Our target is the HTH arsR-type domain-containing protein from Archaea, perhaps only one domain of it. Proteins of the ArsR family are typically DNA-binding transcription regulators.

Target sequence: MRNDMGMSLGKADKIILKLLTMSERALSTYEIAKKLNLSWATANVHCYKLMSLGAISGRNEEVKIGMRRIVWTLTDAEMQKEKEDVSL

The binder is a nanobody, a single antibody domain with three variable loops (CDR1, CDR2 and CDR3) on a conserved framework. Residues are numbered straight along each chain, not by an antibody scheme.

Starting design: QVQLQESGGGLVQPGGSLRLSCIASGRELSKMDVGWFRQVPGKERTFVSGISRRSGSTYYVNSVKGRFTISRDRAKNTVYLQMNSLKPEDTAVYYCAAKDFSTGKMYWGQGTQVTVSS

This is the structural model for those sequences.
């Protein structure tokens, strides 16, 4: 699928994708914010934008009884794009 | 089997410069995404800068943009972080990390200390 949605990836979007690319596990919005020195609100807006574009997906994770958070990973489609770049 | 070794850290005064190097063995760095992370004792590692393996696109967190430059030398299998206009808040252990997409593994160096103090 070509990117014809009219939305361009900004710098915060790209750096979140890069961080997730360089992670061995899903990261919560809080962890993304901390690792990139962004506010939680900024990280949250960009994660949901990236999800709407199909680049990342979120799942709920329980960290203790009654406390849940969303953790983010690259989608299979986005990961496949990264893998295809390797074989040239 | 991939090993990364950082060097170039040290003590420097505010406003000074350092260049960190990350030399890889066991695999070409041009086939891995490479990033620099830093860690202050008692806190989590934070991302600083990265370079994509094929496009060479560079990434910087806002706090270092305009002051730090990531680059690579494919012939020497080395990635650099040029750090200019250093501030006390840049004091940390700096780690080189590489992601090998063929295996999904991340590799980390041992870290090099950067101390910015008057």
């Amino acid at each position: 699928m070509r990117n014809d949605m009219g939305m361009s990836l900004g710098k915060a979007d790209k750096i979140i994708l890069k961080l997730l690319t360089m992670s061995e596990r899903a990261l919560s919005t809080y962890e993304i914010a901390k690792k990139l020195n962004l506010s939680w609100a900024t990280a949250n807006v960009h994660c949901y934008k990236l999800m709407s574009l199909g680049a990342i997906s979120g799942r709920n994770e329980e960290v203790k009884i009654g406390m849940r958070r969303i953790v983010w990973t690259l989608t299979d489609a986005e990961m496949q794009k990264e893998k295809e770049d390797v074989s040239l | 089997q991939v090993q990364l070794q950082e060097s170039g850290g040290g003590l420097v005064q505010p406003g000074g410069s350092l260049r960190l190097s990350c030399i890889a063995s066991g695999r070409e760095l041009s086939k891995m995404d490479v990033g620099w992370f830093r860690q202050v004792p008692g806190k989590e590692r934070t991302f600083v800068s990265g370079i994509s393996r094929r496009s060479g696109s560079t990434y910087y967190v806002n706090s270092v943009k305009g002051r730090f430059t990531i680059s690579r030398d494919r012939a020497k299998n080395t990635v650099y972080l040029q750090m200019n206009s250093l501030k006390p808040e840049d004091t940390a252990v700096y780690y080189c990390a590489a992601k090998d997409f063929s295996t999904g593994k991340m590799y980390w160096g041992q870290g090099t200390q950067v101390t910015v103090s008057s």

How does this design sit? In the model, it covers a target patch that is rich in lysine, with a few acids at one edge. From CDR1, binder D33 forms a salt bridge with target K18, though target E82, also acidic, is close by. In CDR2, S52 hydrogen-bonds to K18, R53 pairs with E82, R54 lies against D85, and Y59 covers K14, I15 and K18. In CDR3, K99 reaches the backbone of T21, F101 rests on T21, M79 and E82, and M106 sits against M22 and E24. The framework helps too: F37 meets M22, F47 covers I15, K18 and L36, and E44 forms a salt bridge with K35.

No laboratory has tested any of this: the structures are computed, and each effect is called from a prediction model's own rating of the interface. We call the best design so far the template, and each mutant is compared with it.

Problem: Take R54K in CDR2 together with G104Y in CDR3. Is this pair an upgrade?

Solution: No, more of a predicted sidegrade, so the template stays. K54 keeps R54's positive charge and its place against target D85. Y104 gains contact with target M79 and K83, including a hydrogen bond to K83, where G104 only grazed E24. But binder F101 loses M79, which may offset the gain.

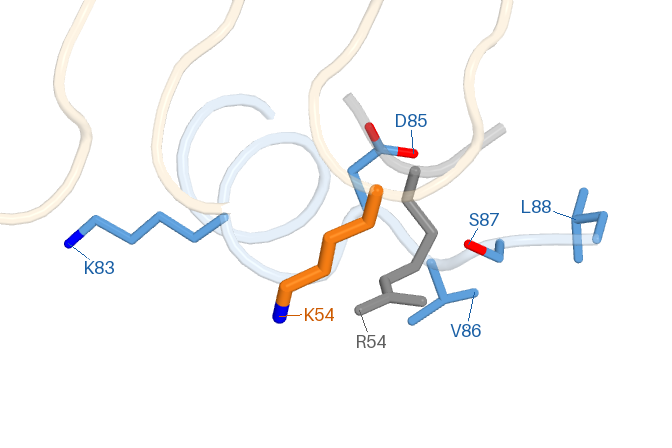
R54K in close-up, with the old side chain in gray, the new one in orange and target residues including K83, D85 and V86 in blue. In every panel, a dashed line is a polar contact in that particular model; some don't hold up in repeat predictions, and the text doesn't count them.

Problem: Now S52L and Y59D, both in CDR2. What is the verdict on this mutant?

Solution: Detrimental, by a wide predicted margin; the template stands. S52 had a hydrogen bond to target K18, and Y59 covered K14, I15 and K18. The model no longer places the mutant with confidence, so there are no new contacts to read. Leucine's side chain cannot hydrogen-bond and aspartate has no ring, so either mutation could plausibly hurt. The pair cannot say which does.

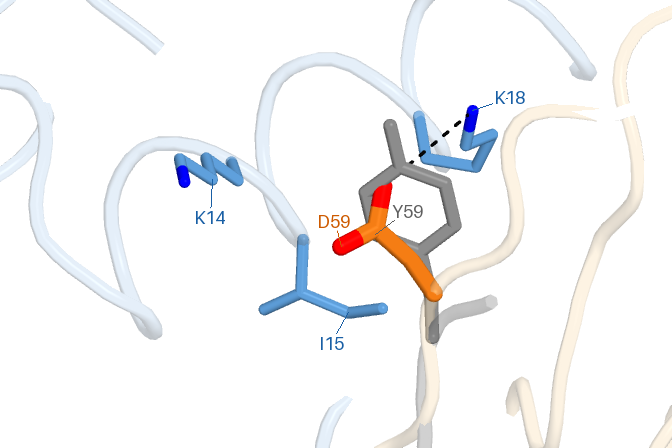
Y59D in close-up, with target residues K14, I15 and K18.

Problem: R54P changes CDR2 and F101Y changes CDR3. Would swapping the template for this mutant improve our predicted hit against the target?

Solution: No, a large predicted setback, and neither mutation is kept. R54 lay against target D85, while F101 covered T21, M79 and E82. No trustworthy pose replaces those contacts. Proline stiffens the backbone, which may disturb the loop, but the tyrosine might equally be at fault.

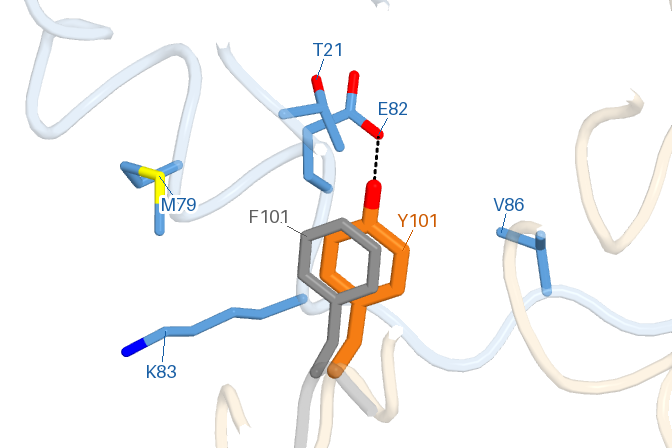
F101Y in close-up, with target residues including T21, M79, E82 and K83.

Problem: Y59R stands alone this time, in CDR2. If you can, please tell me: does the binder become less sticky toward the target?

Solution: Yes, much less sticky, according to the prediction, and Y59 remains in the template. The tyrosine rests on target K14, I15 and K18. Arginine brings a positive charge to a spot flanked by two lysines, so repulsion is a likely reason. The model gives no reliable placement for R59.

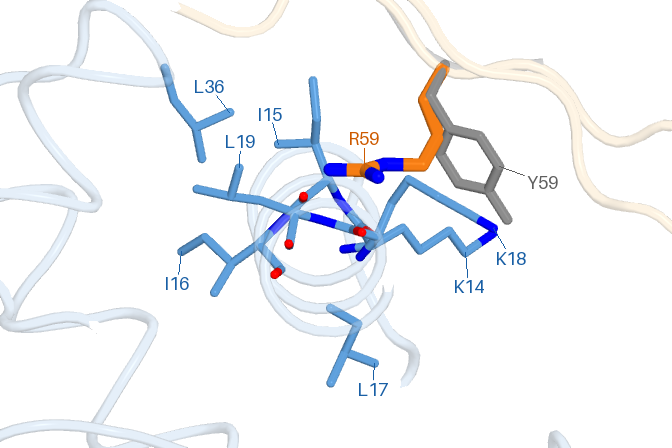
Y59R laid onto the earlier design's pose, with target residues including K14, I15 and K18.

Problem: Two CDR1 mutations come together, D33N and G35S. Is the double mutant an upgrade?

Solution: No, a steep predicted downgrade, and the template is unchanged. D33 held a salt bridge with target K18, and G35 merely grazed M22. Asparagine is close to aspartate in size but has no charge, so it cannot keep that salt bridge. This may explain the drop, although G35S is never tested apart from it and the mutant's pose is too uncertain to help.

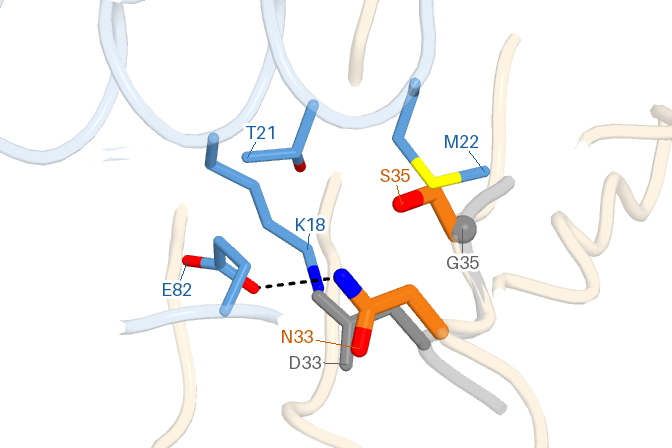
D33N and G35S in close-up, with target residues K18, T21, M22 and E82.

Problem: S52L returns, now alongside F101Y. What is the verdict on the pair?

Solution: Strongly detrimental, the model predicts, so S52 and F101 both stay. S52's hydrogen bond to target K18 is one that leucine's side chain cannot make. F101's contacts with T21, M79 and E82 are also in doubt, because the binder again has no dependable pose. Each mutation has now failed twice in company, and neither has been seen alone.

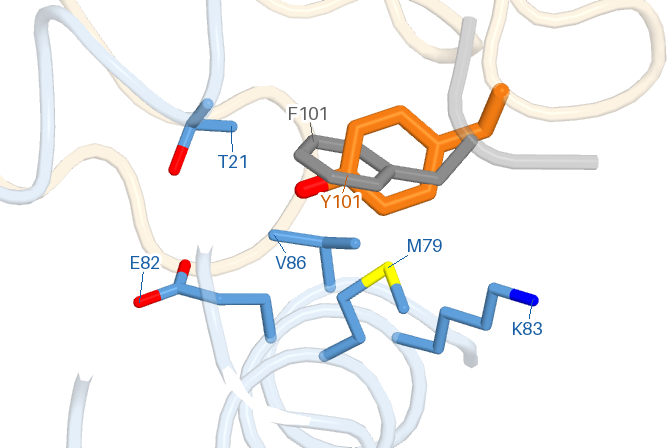
F101Y in close-up, with target residues including T21, M79, E82 and K83.

Problem: Y59L in CDR2 is joined by A98Q in CDR3. Would swapping the template for this mutant improve the predicted hit?

Solution: No, a predicted setback, and the template holds. L59 still touches target K14, I15 and K18, just as Y59 did. What it lacks is the aromatic ring, which may matter here. Q98 finds no lasting partner, where A98 had lightly touched M22, and binder F47 loses its backbone hydrogen bond with K35. With two mutations, the blame stays shared.

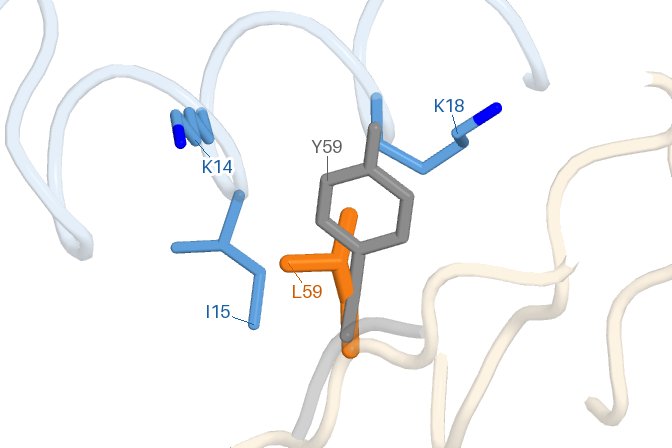
Y59L in close-up, with target residues K14, I15 and K18.

Problem: Y59M puts another greasy, ringless side chain at the same place, with nothing else changed. Does the binder become less sticky toward the target?

Solution: Yes, less sticky, the model predicts, so Y59 is retained. M59 still lies against target K14 and K18 but loses I15. Since this mutation is alone, the drop belongs to it. A flexible chain probably covers this patch less well than tyrosine's broad ring.

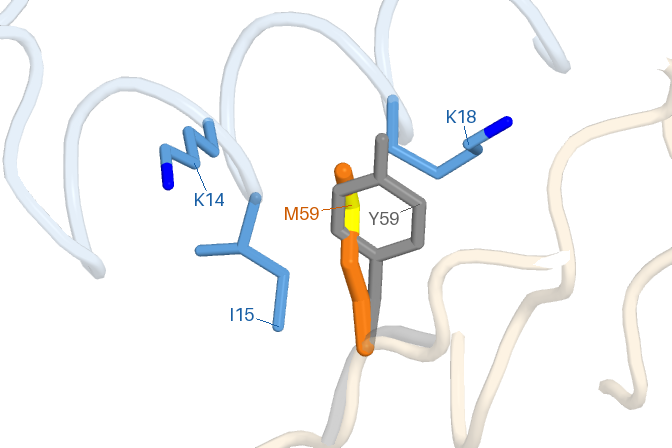
Y59M in close-up, with target residues K14, I15 and K18.

Problem: D33Y replaces the CDR1 acid with a large aromatic residue. Is it an upgrade?

Solution: No, a predicted downgrade, and D33 stays in the template. Y33 is not idle: it rests on target T21 and E82 and hydrogen-bonds to E82, both to its side chain and to its backbone. But the salt bridge from D33 to K18 is gone. Tyrosine is neutral and cannot restore it, and the new contacts apparently do not make up the difference.

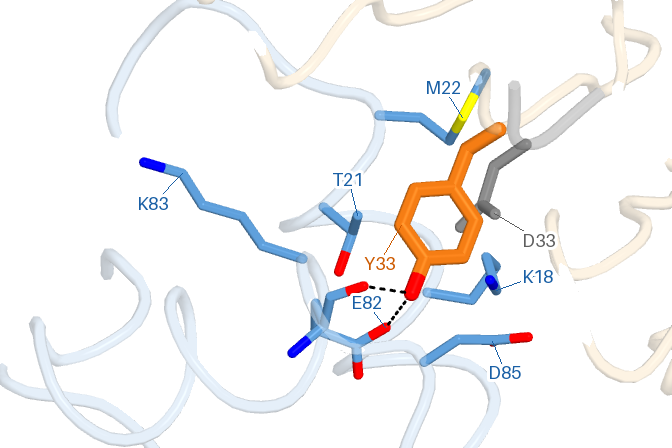
D33Y in close-up, with target residues including K18, T21, M22 and E82.

Problem: A97L enlarges a small CDR3 side chain. What is the verdict?

Solution: Neutral, by prediction, and the template is kept. L97 settles against target M22, which A97 only brushed. K99 also gains T21, and M106 gains S23. Meanwhile F37 loses M22, F47 loses K18 and F101 loses M79. The larger side chain seems to trade contacts with its neighbours rather than add to the total.

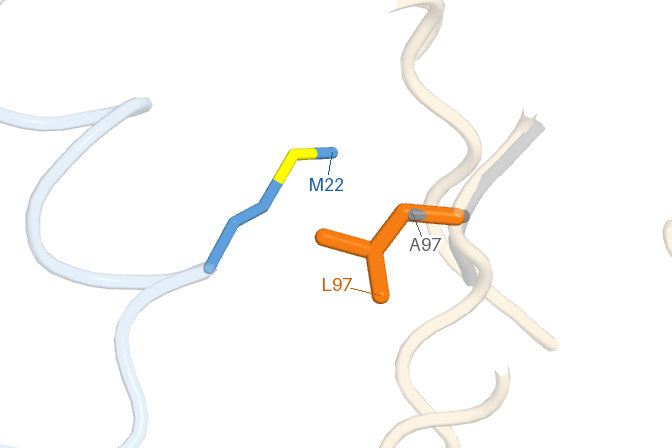
A97L in close-up, with target residue M22.

Problem: G35F puts a bulky ring where CDR1 has a glycine. Would swapping the template for this mutant improve the predicted hit?

Solution: No, a severe predicted setback, so G35 remains. The glycine only skims target M22. Phenylalanine is far larger, and crowding is the likely trouble. The model finds no pose it trusts, so that cannot be checked against new contacts.

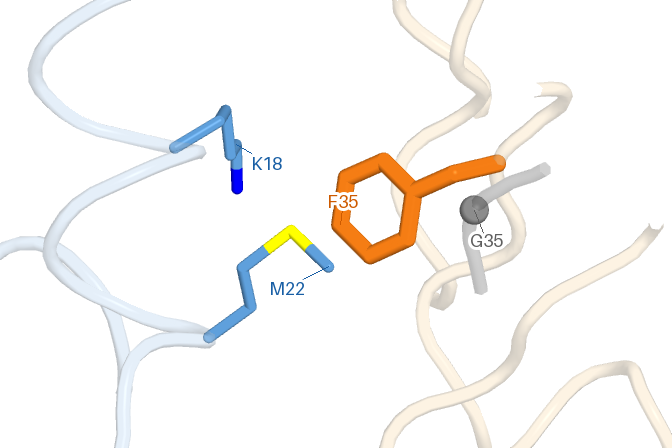
G35F in close-up, with target residues K18 and M22.

Problem: M106E turns a greasy CDR3 residue into an acid. Does the binder become less sticky toward the target?

Solution: Yes, far less sticky, in the model's estimate, and M106 stays. It rests on target M22 and E24, and its backbone hydrogen-bonds to E24. A glutamate here sets a negative charge beside another one, so repulsion from E24 is a reasonable inference. The new side chain has no position we can rely on.

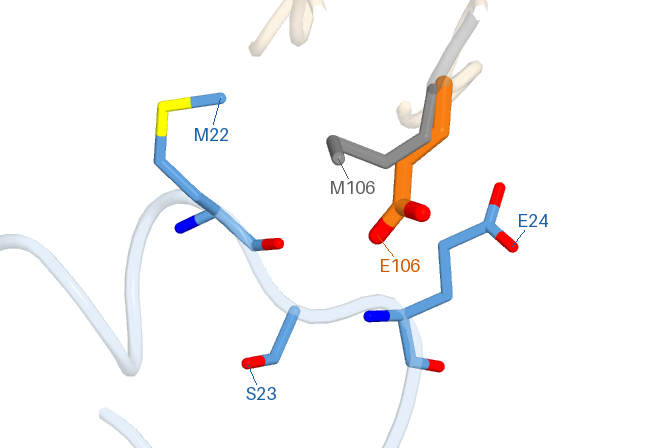
M106E laid onto the earlier design's pose, with target residues M22, S23 and E24.

Problem: R53W in CDR2 comes with F101L in CDR3. Is this mutant an upgrade?

Solution: No, a predicted downgrade, and both original residues stay. R53 had a salt bridge with target E82, hydrogen bonds to that residue's backbone, and contact with V86. W53 is uncharged and ends up with no stable partner. L101 keeps E82 and picks up K83, but gives up T21 and M79. New contacts from S55 to D85 and from K99 to T21 do not rescue the prediction. Losing R53's charge may matter, but F101L could share the blame.

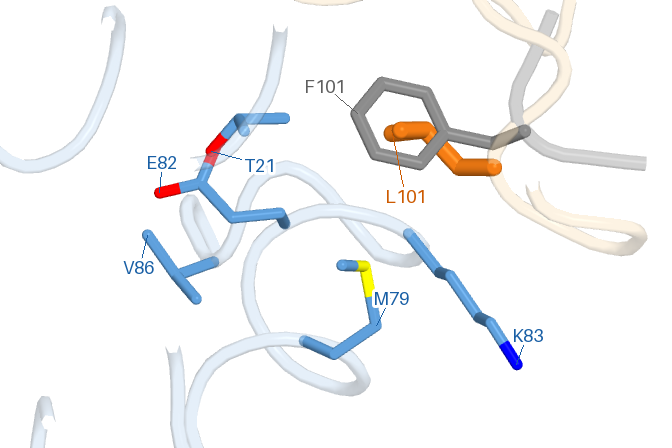
F101L in close-up, with target residues including T21, M79, E82 and K83.

Problem: V34L in CDR1 and K99R in CDR3 both look like gentle mutations. What is the verdict on the two together?

Solution: Detrimental, and heavily so in the prediction; the template stays put. V34 had only slight contact with target M22, while K99 hydrogen-bonded to the backbone of T21. Leucine is still greasy and arginine still positive, so simple chemistry does not account for so large a fall. With no confident placement, the contacts cannot explain it either.

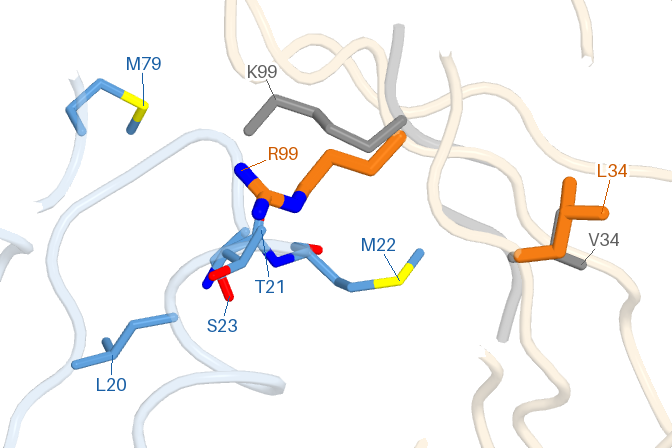
K99R and V34L laid onto the earlier design's pose, with target residues including T21, M22, S23 and M79.

Problem: S52N swaps one polar CDR2 side chain for a longer one. Would swapping the template for this mutant improve the predicted hit?

Solution: Yes, a predicted improvement, and N52 enters the template. S52 hydrogen-bonded to target K18; N52 does the same and also reaches D85. The extra length and the polar amide plausibly allow both. Nearby, R53 gains contact with K83 and a hydrogen bond to its backbone. D33 now has acidic D85 close by, which is a possible cost.

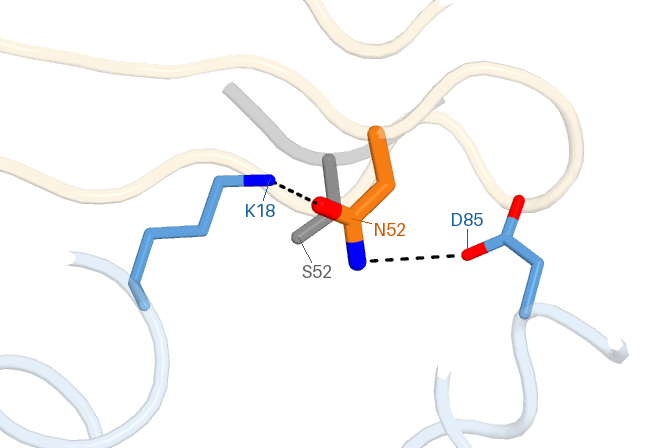
S52N in close-up, with target residues K18 and D85.

Problem: On the template with N52, R53K and R54S change two neighbouring CDR2 arginines. Does the binder become less sticky toward the target?

Solution: No, it is predicted to become stickier, and K53 and S54 are carried forward. K53 keeps R53's hydrogen bonds to the backbone of target E82 and K83 and its contact with D85, but no longer lies against K83. S54 still touches D85, and its backbone keeps a hydrogen bond there, while R54's bond to the backbone of E84 is lost. So the contacts thin out while the prediction improves. They do not explain the gain, and the pair does not show which mutation brings it.

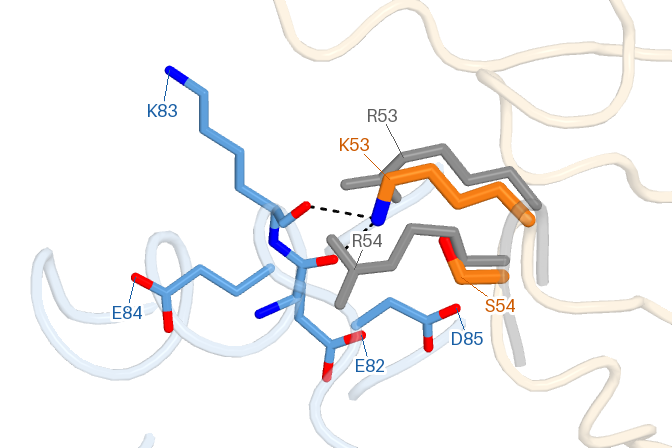
R53K and R54S in close-up, with target residues E82, K83, E84 and D85.

Problem: G56T in CDR2 is paired with M106L in CDR3. Is this mutant an upgrade?

Solution: Yes, a predicted upgrade, and T56 and L106 join the template. T56 only skims target D85, where G56 had no steady contact. L106 keeps M22 and E24 and adds S23, though M106's backbone hydrogen bond to E24 goes. Elsewhere, S54 gains a hydrogen bond to D85 while N52 loses its bond to K18. Leucine is nonpolar, which suits M22, but the credit cannot be divided between the two mutations.

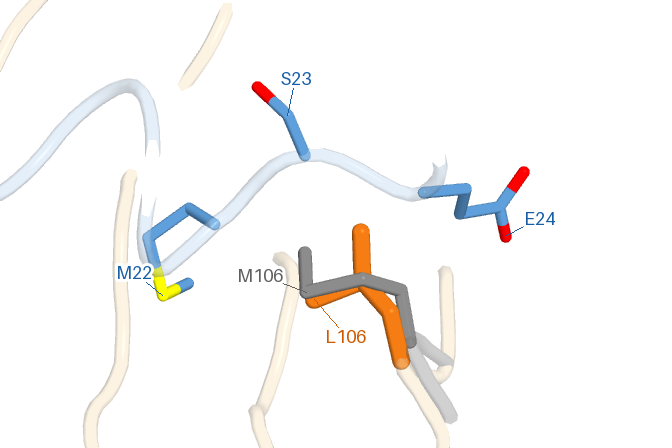
M106L in close-up, with target residues M22, S23 and E24.

Problem: K99R and F101L now meet in CDR3. What is the verdict?

Solution: Detrimental, the model predicts, so K99 and F101 remain. R99 looks busier than K99, with hydrogen bonds to the backbone of target T21 and S23 and contact with M22. L101, however, keeps only E82 and K83, losing T21 and M79. Leucine has no aromatic ring to spread over that surface, a possible reason, though R99 is not cleared.

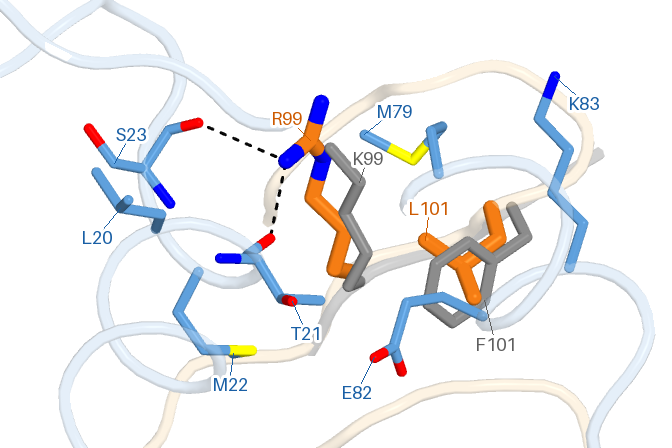
F101L and K99R in close-up, with target residues including T21, M22, S23, M79 and E82.

Problem: Y59W exchanges one aromatic ring for a larger one, and A97S adds a small polar group in CDR3. Would swapping the template for this mutant improve the predicted hit?

Solution: No, it is a lateral change by prediction, and neither mutation is adopted. W59 still covers target K14, I15 and K18, and adds a hydrogen bond to the backbone of K14. S97 grazes M22 just as A97 did. K99 also gains M22, and W108 a hydrogen bond to E24. Keeping an aromatic ring at 59 may be why little is lost, but the added contacts bring no predicted gain.

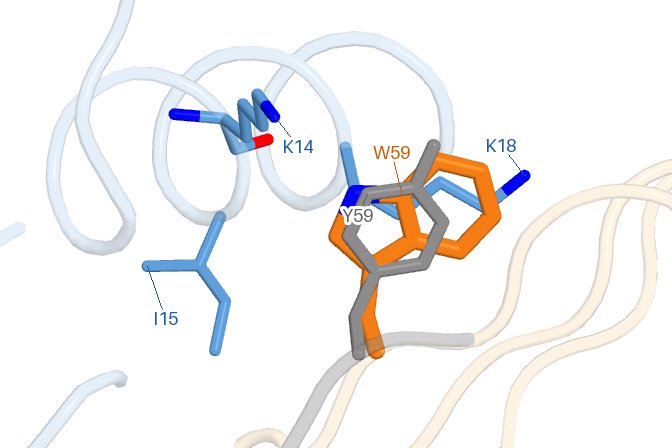
Y59W in close-up, with target residues K14, I15 and K18.

The best design overall is therefore the template carrying S52N, R53K, R54S, G56T and M106L. It is predicted to be far better than the starting design, with a confidently modelled interface. Whether it binds in reality is unknown.

Final design: QVQLQESGGGLVQPGGSLRLSCIASGRELSKMDVGWFRQVPGKERTFVSGINKSSTSTYYVNSVKGRFTISRDRAKNTVYLQMNSLKPEDTAVYYCAAKDFSTGKLYWGQGTQVTVSS

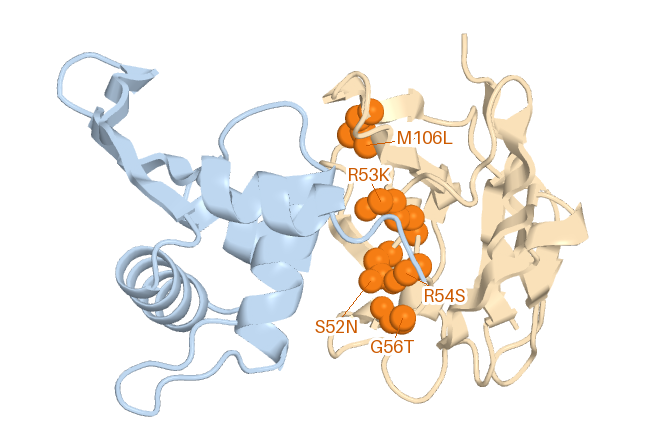
The whole final complex, with the target in pale blue, the binder in pale orange and the side chains that differ from the start as orange spheres.

What, then, does this target want from a binder? The predictions favor an acid at position 33, facing K18: neutral tyrosine does worse there, and asparagine fares badly in a pair. At 59 they favor an aromatic ring over K14, I15 and K18. Tryptophan roughly holds level in a pair, methionine and arginine each lose alone, and leucine and aspartate lose in pairs.

At 52, they favor a polar side chain that can reach K18 or D85. Asparagine helps on its own, while leucine appears only in failing pairs. At 53, lysine or arginine beside E82 and D85 looks sensible, and tryptophan looks poor, though both replacements were tested in company. Position 54 tolerates lysine and accepts serine, but proline is a risk.

In CDR3, keep F101, since tyrosine and leucine appear only in losing pairs. Keep K99 as well, with the same caution about arginine. At 106, a greasy residue suits M22: leucine belongs to a winning pair, and glutamate, near E24, fails alone. Leave G35 small, as phenylalanine there is predicted to be very damaging. The framework contacts of F37, E44 and F47 persist in the final model, but no mutation tests them directly.

Above all, match charge to the local surface, and do not simply count contacts. Several mutants gain new ones without any predicted benefit, and one pair improves while losing some.